# Fitting a nanobody to molybdopterin-guanine dinucleotide biosynthesis protein A

This site on bacterial molybdopterin-guanine dinucleotide biosynthesis protein A mixes acidic side chains, hydrophobic patches and exposed backbone across a helix and neighboring loops. A binder must cover the greasy parts while compensating polar groups for the water it displaces. All structures and outcomes here are computed predictions, untested in the laboratory.

Target sequence: MHRIIEIKPLENFKVWLKFSDGVEGTIDLSDIAGKGVFASFNDPKYFHAVFIDPATHTLAWPGGIDLCPDSLYTEITGVEIHSQLTHA

Starting nanobody: QLQLVESGGGLVQPGGSLRLSCEASGFVFSFSVMYWYRQAPGKQRELVAFITSSGRTNYADSVKGRFTISRDNAKNTVYLQMNSLRPEDTAIYYCAKRSFISGGKDAYWGKGTPVTVSS

This is the structural model for those sequences.
């Protein structure tokens, strides 16, 4: 599991992330902002309250929205860290 | 409700080409990592290719230079162009999506589209 060790919320629904292996990049959340469970992202105070969950090292917001570090890592790098997705 | 619907599979001769499509619904397609996996009889499901929201791509070594993954966010569709097909490419091909949200399913899968490469 790749751990998120540093974050910075940016303008226009972007978040900069740094991972424990030194990889860093920016995730653009504008296409999900305001939709479904992400409705509160349209409040800038809420969006900028993003934090690293200390127990799970996830990208998280108050109220229980968590984004998976492995999925974010793949999105930023184009590198898959699992050879198999879990079959549901 | 999340759905992934593959199409474009069929019977083709070695050296031939097929284009697979996967139409997606029930999630924000433009913010997704989309995958193609395949499973031959008696084998484990294996990664073929994936494409990120920003357009970064990755390919299994066995398909590099022959297969191309692409996406059309306006049509909520991911494609797999398969060229120079070989008998070992025979499999059921699955479209998949990884969850970005923690605590849910790791992945969501389509029902698959069969591809047979045989003379």
């Amino acid at each position: 599991m790749h751990r998120i060790i540093e974050i910075k919320p940016l303008e226009n629904f972007k978040v900069w992330l740094k991972f424990s292996d030194g990889v860093e990049g920016t995730i653009d959340l504008s296409d999900i902002a305001g939709k479904g469970v992400f409705a509160s992202f349209n409040d800038p105070k809420y969006f900028h309250a993003v934090f690293i969950d200390p127990a799970t090292h996830t990208l998280a917001w108050p109220g229980g929205i968590d984004l998976c570090p492995d999925s974010l890592y793949t999105e930023i790098t184009g590198v898959e860290i699992h050879s198999q997705l879990t079959h549901a | 409700q999340l759905q992934l619907v593959e199409s474009g599979g069929g019977l083709v001769q070695p050296g031939g080409s097929l284009r697979l499509s996967c139409e997606a619904s029930g999630f924000v397609f433009s913010f997704s990592v989309m995958y193609w996996y395949r499973q031959a009889p008696g084998k484990q499901r294996e990664l073929v290719a994936f494409i990120t929201s920003s357009g970064r791509t990755n390919y299994a070594d066995s398909v590099k230079g022959r297969f191309t993954i692409s996406r059309d966010n306006a049509k909520n569709t991911v494609y797999l162009q398969m060229n120079s097909l070989r008998p070992e490419d025979t499999a059921i091909y699955y479209c998949a999506k990884r969850s970005f949200i923690s605590g849910g399913k790791d992945a969501y899968w389509g029902k698959g589209t069969p591809v047979t490469v045989s003379s």

Numbering is sequential along each chain and follows no antibody scheme. Residues belong to the nanobody unless marked as the target's.

## Arg56 to Lys, Asp106 to Ser

Arg56 in CDR2 hydrogen-bonds to the backbone of target Ile76, and Asp106 in CDR3 bonds to target Thr86. Predicted affinity rises, making this candidate the running best.

Lys56 keeps the backbone bond. Ser106 rests against target Ala88 instead, while Gly104 and Lys105 reach target His82. CDR3 may settle better, though neither substitution is tested alone.

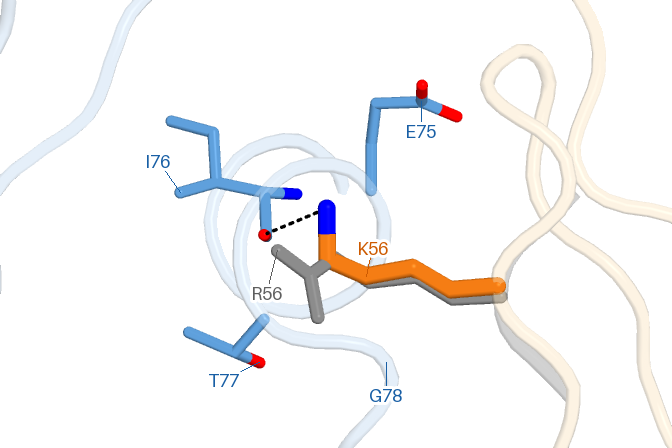
Arg56 to Lys beside target Ile76 and Gly78, with the old side chain gray, the new one orange and target residues blue. Throughout, dashed lines are the polar contacts of just the one model drawn; the text goes by what most predictions agree on, which may be fewer bonds.

## Asn58 to Asp, Tyr108 to Asn

Asn58 in CDR2 bonds to the backbone of target Gly78, and Tyr108 in CDR3 touches target Ala88. Predicted affinity falls sharply, and no reliable complex emerges. One possible cause is that aspartate cannot replace asparagine as a hydrogen-bond donor.

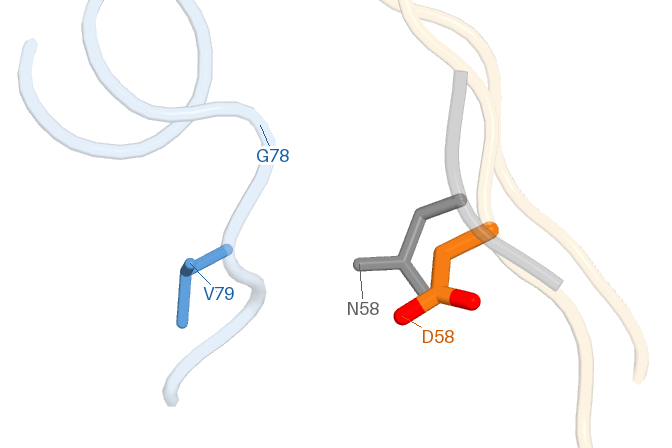
Asn58 to Asp near target Gly78 and Val79.

## Ser102 to Thr, Ser106 to Asp

In CDR3, Ser102 grazes target Cys68 and Ala88, and Ser106 lies against the latter. Predicted affinity falls.

Thr102 only brushes target Asp66. Asp106 stays by target Ala88, but Ala107 and Tyr108 lose their contacts there, suggesting a less well seated loop.

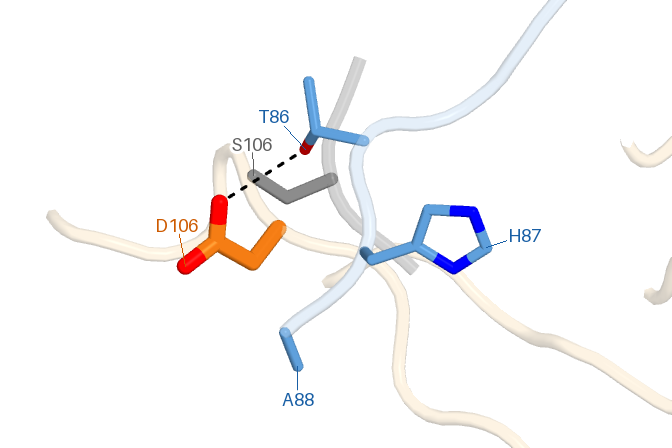
Ser106 to Asp near target Thr86, His87 and Ala88.

## Val33 to Ile, Lys56 to Arg

Val33 in CDR1 touches target Glu75, while Lys56 lies along target Ile76 through Gly78. With this pair, predicted affinity rises, and both substitutions join Ser106 in the running best.

Ile33 contacts target Thr74 as well as Glu75, so its extra carbon plausibly fills space against the helix. The restored Arg56 keeps the backbone bond to target Ile76 and may also contribute.

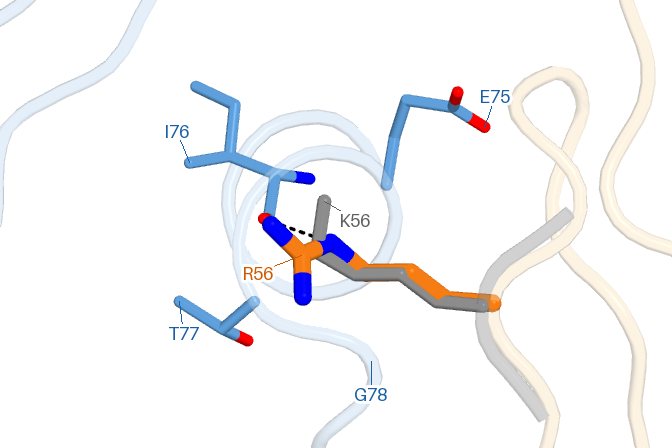
Lys56 to Arg beside target Ile76, Thr77 and Gly78.

## Phe31 to Leu, Tyr35 to Asn

In CDR1, Phe31 covers target Ile27, Leu29 and Ile32, while Tyr35 bonds to target Glu80 and touches target Leu85. Predicted affinity falls steeply, leaving the binding mode uncertain. The smaller side chains probably cannot span what the rings covered.

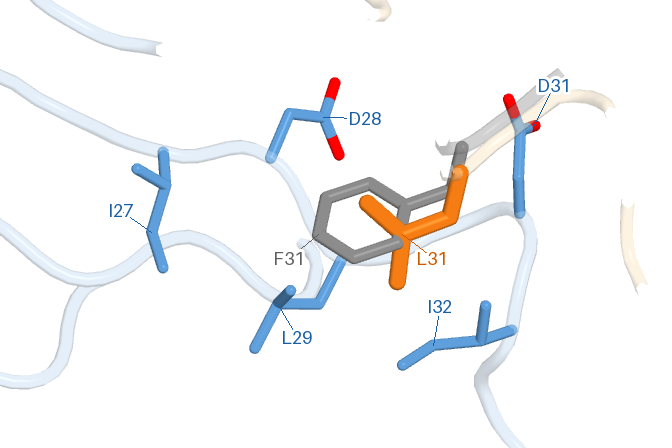
Phe31 to Leu near target Ile27, Leu29 and Ile32.

## Val28 to Ile, Arg98 to Ile

Val28 in CDR1 meets target Asp31 and Ile32. Arg98 in CDR3 forms a salt bridge with target Glu80 and a hydrogen bond with target Ser71. The result is a large fall in predicted affinity.

Ile28 touches target Ile32 and Lys35, while Ile98 retains only the contact with target Leu85. Losing arginine's charge and hydrogen bonding is the likeliest cause.

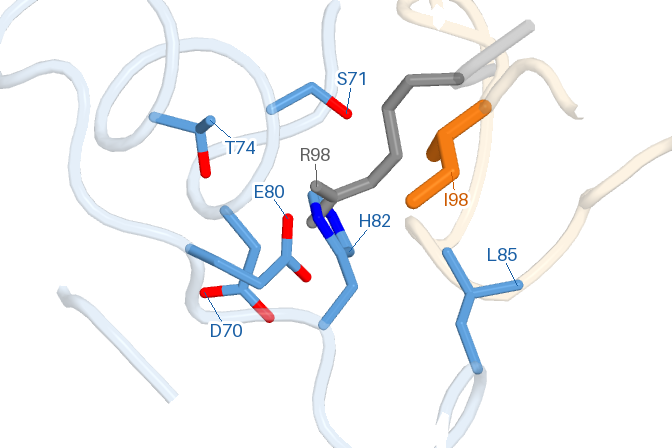
Arg98 to Ile among target Ser71, Glu80 and Leu85.

## Phe31 to Gln, Ser53 to His

Phe31 sits on the hydrophobic patch around target Leu29, and Ser53 in CDR2 holds target Glu75 through both backbone and hydroxyl. Predicted affinity falls far, with no dependable placement of the nanobody. Glutamine may be too polar for the patch, and histidine too bulky for serine's place.

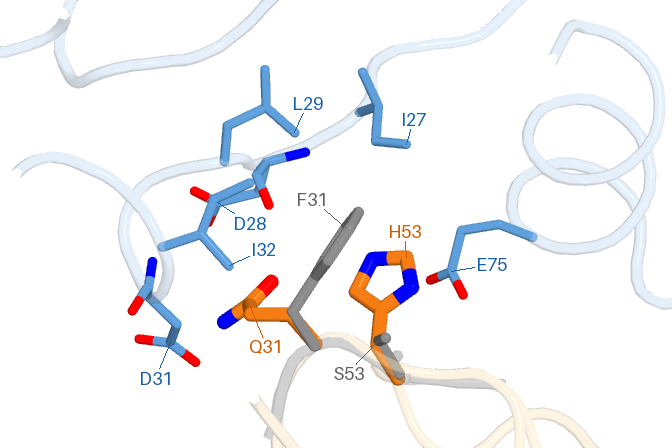
Phe31 to Gln and Ser53 to His, laid onto the earlier pose near target Leu29, Ile32 and Glu75.

## Ser53 to Asn, Arg56 to Gln

These CDR2 residues bond to target Glu75 and Ile76, respectively, near the helix end. Predicted affinity falls heavily, and the complex is too uncertain to read contacts from. Both replacements can donate hydrogen bonds, so the trouble may lie in geometry or lost positive charge.

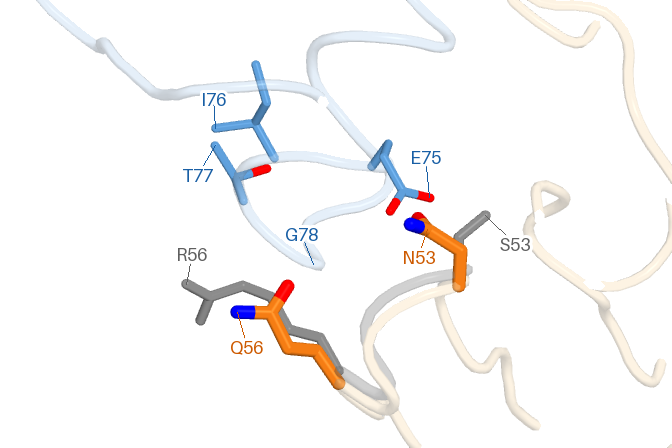
Ser53 to Asn and Arg56 to Gln, overlaid on the earlier pose beside target Glu75 through Gly78.

## Ser32 to Arg, Tyr108 to Met

Ser32 in CDR1 lightly brushes target Glu75, and Tyr108 leans on target Ala88. Predicted affinity falls sharply, without a trustworthy docked structure. Such modest contacts do not explain a loss this large.

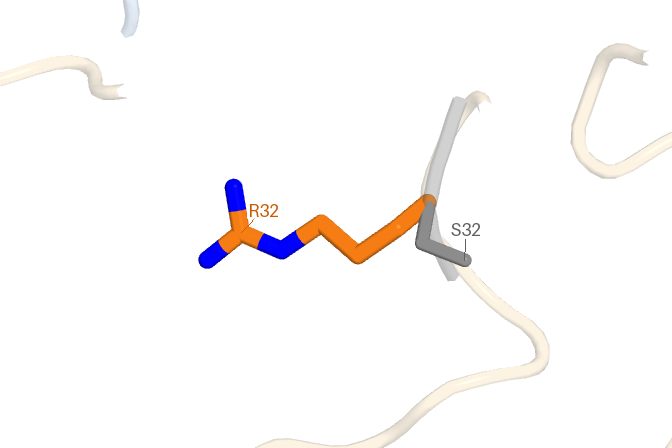
Ser32 to Arg laid onto the earlier pose, with no target residue close enough to draw.

## Thr52 to Asn, Phe100 to Tyr

Thr52 in CDR2 touches target Glu75, and Phe100 in CDR3 nestles against target Ser71, Leu72 and Glu75. This candidate suffers a steep fall in predicted affinity and has no clear binding mode. Tyrosine's hydroxyl may be hard to bury, or Asn52 may disturb CDR2.

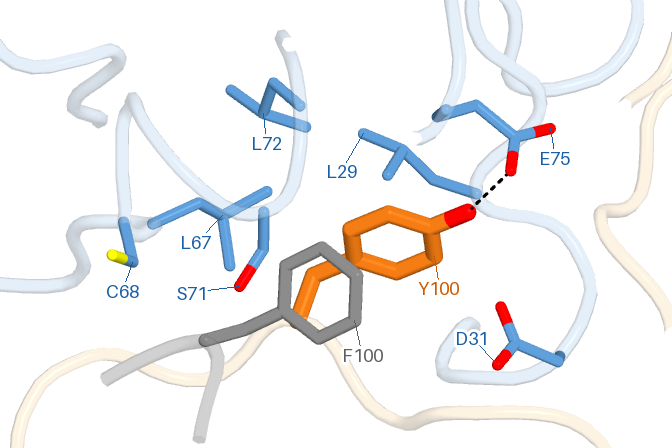
Phe100 to Tyr among target Ser71, Leu72 and Glu75.

## Ser54 to Asp, Ser102 to Thr

The backbone of Ser54 in CDR2 bonds to target Glu75, while Ser102 skims target Ala88. Predicted affinity falls greatly, and the interface is unresolved. Asp54 would put a negative charge beside that glutamate, making repulsion plausible, although Thr102 also appeared in an earlier losing candidate.

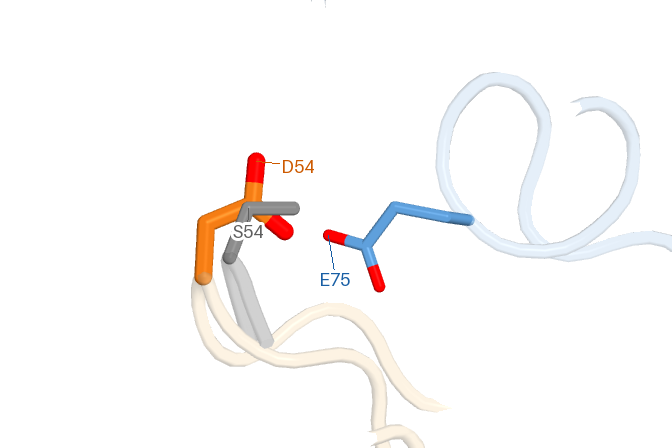
Ser54 to Asp superimposed on the earlier pose beside target Glu75.

## Phe100 to Ala, Ala107 to Trp

Phe100 lies against the target helix. Ala107 in CDR3 touches target Leu85 and pairs its backbone with target Thr86 and Ala88. A large fall in predicted affinity follows, with no credible complex. Alanine probably leaves a cavity, while tryptophan may crowd the backbone pairing.

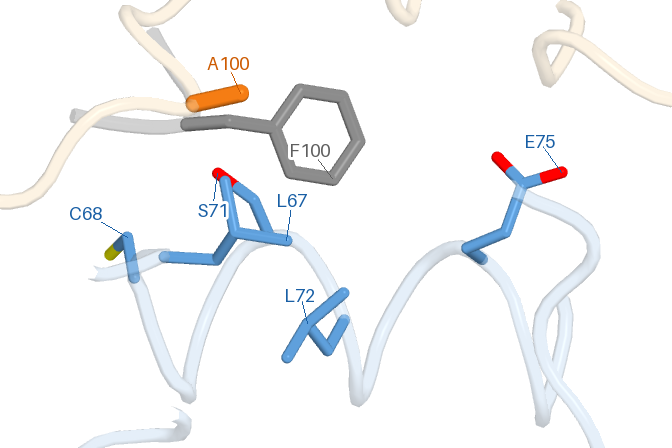
Phe100 to Ala near target Cys68, Ser71, Leu72 and Glu75.

## Phe50 to Tyr, Ser53 to His

Phe50 in CDR2 covers target Thr74 and Gly78 through Glu80, and Ser53 bonds to target Glu75. Predicted affinity falls steeply, and the nanobody cannot be placed reliably. Every candidate replacing Ser53 has fared poorly, which implicates that position without clearing the new tyrosine.

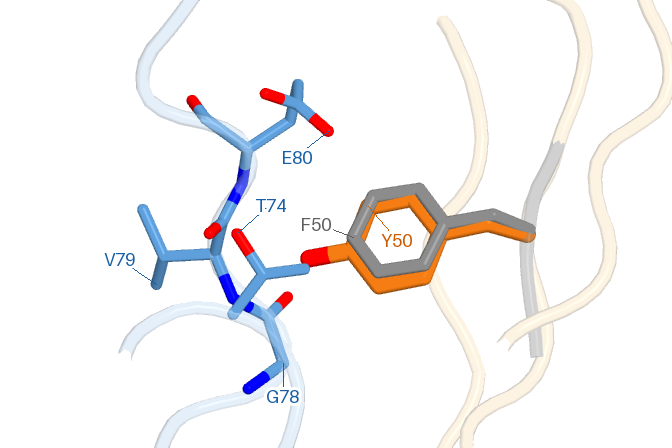
Phe50 to Tyr laid onto the earlier pose near target Thr74, Gly78, Val79 and Glu80.

## Tyr35 to Arg, Ala107 to Ser

Both original residues touch target Leu85, and Tyr35 also bonds to target Glu80. Here predicted affinity falls.

Arg35 merely grazes target Thr74 and Glu80, and Ser107 makes no lasting contact. A positive charge near an acid apparently does not make up for the lost fit.

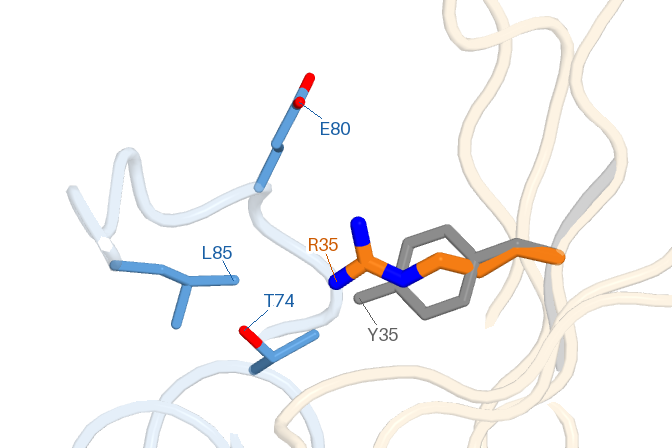
Tyr35 to Arg near target Thr74, Glu80 and Leu85.

## Phe100 to Leu, Lys105 to Arg

Phe100 spans target Ser71, Leu72 and Glu75, while Lys105 in CDR3 touches target His82 and pairs its backbone with target Thr86. The candidate's predicted affinity falls.

Leu100 keeps a backbone bond to target Cys68 but, on the helix, reaches only target Ser71. Arg105 shifts to target Ala88. Thinner packing and lost backbone pairing could both contribute.

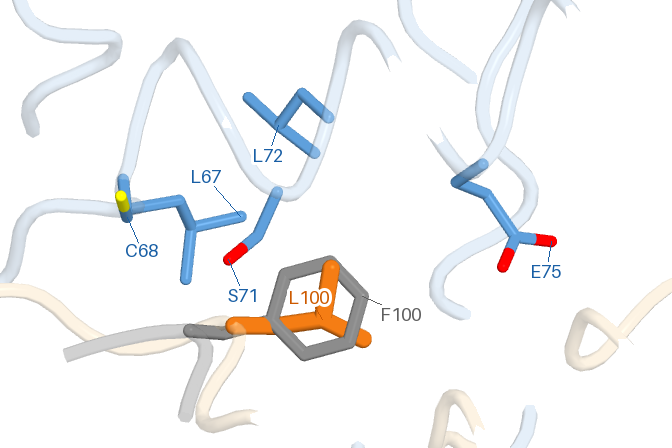
Phe100 to Leu beside target Cys68, Ser71, Leu72 and Glu75.

## Arg56 to Gln, Gly104 to Glu

Arg56 contacts target Ile76 and Gly78, and the backbone of Gly104 in CDR3 bonds to target His82. Predicted affinity falls far below that of the running best.

Gln56 bonds to the backbone of target Glu75 and Ile76, but Glu104 finds no stable partner and CDR1 loses some packing. CDR3 may need glycine's flexibility, and both substitutions make the nanobody more negative against an acidic site.

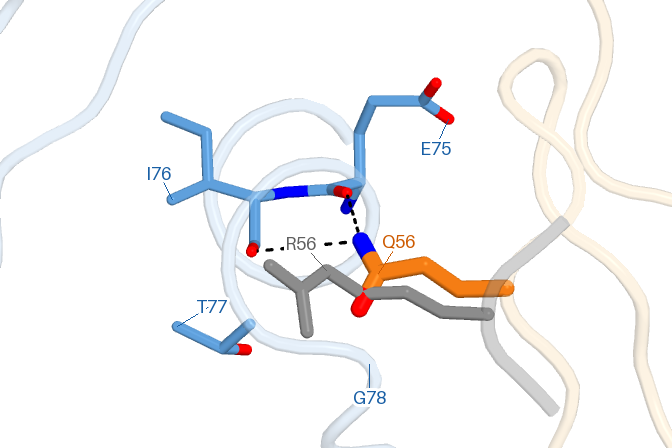
Arg56 to Gln beside target Glu75, Ile76 and Gly78.

## The design with Val33 to Ile and Asp106 to Ser

The fourth candidate is the best overall, with predicted affinity far above the start and a confidently modelled interface. Because position 56 returns to arginine, only Ile33 and Ser106 differ from the starting nanobody.

Final sequence: QLQLVESGGGLVQPGGSLRLSCEASGFVFSFSIMYWYRQAPGKQRELVAFITSSGRTNYADSVKGRFTISRDNAKNTVYLQMNSLRPEDTAIYYCAKRSFISGGKSAYWGKGTPVTVSS

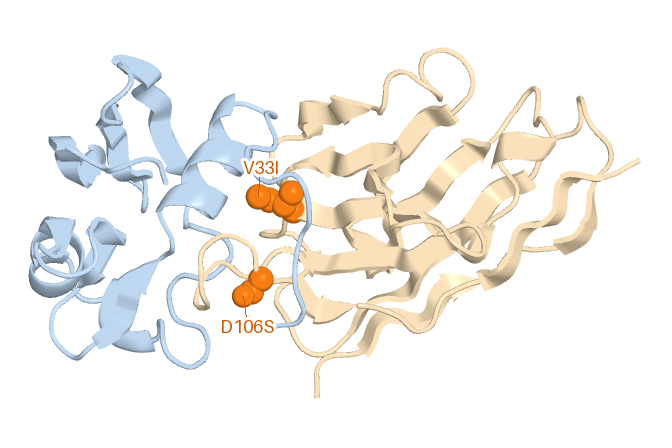
The whole final complex, with the target pale blue, the nanobody pale orange and side chains that differ from the start as orange spheres.

## What this target wants from a binder

Since substitutions come in pairs, preferences at single positions are inferences. The predictions favor aromatic rings for packing: Phe31 on the hydrophobic patch, Phe100 and Phe50 along the helix, and Tyr35 by target Leu85. Isoleucine at position 33 extends the helix contact.

They also favor well-placed hydrogen-bond donors: Arg98 and Tyr35 for target Glu80, compact Ser53 and the Ser54 backbone for target Glu75, and Asn58 with a basic residue at 56 for the backbone at the helix end. Small Gly104, Ser106 and Ala107 appear to let CDR3 lie along the target's terminal loop, where Lys105 adds backbone pairing.

The predictions argue against adding acidic residues at this interface, shrinking the rings, removing the charge at 98 or enlarging Ser53.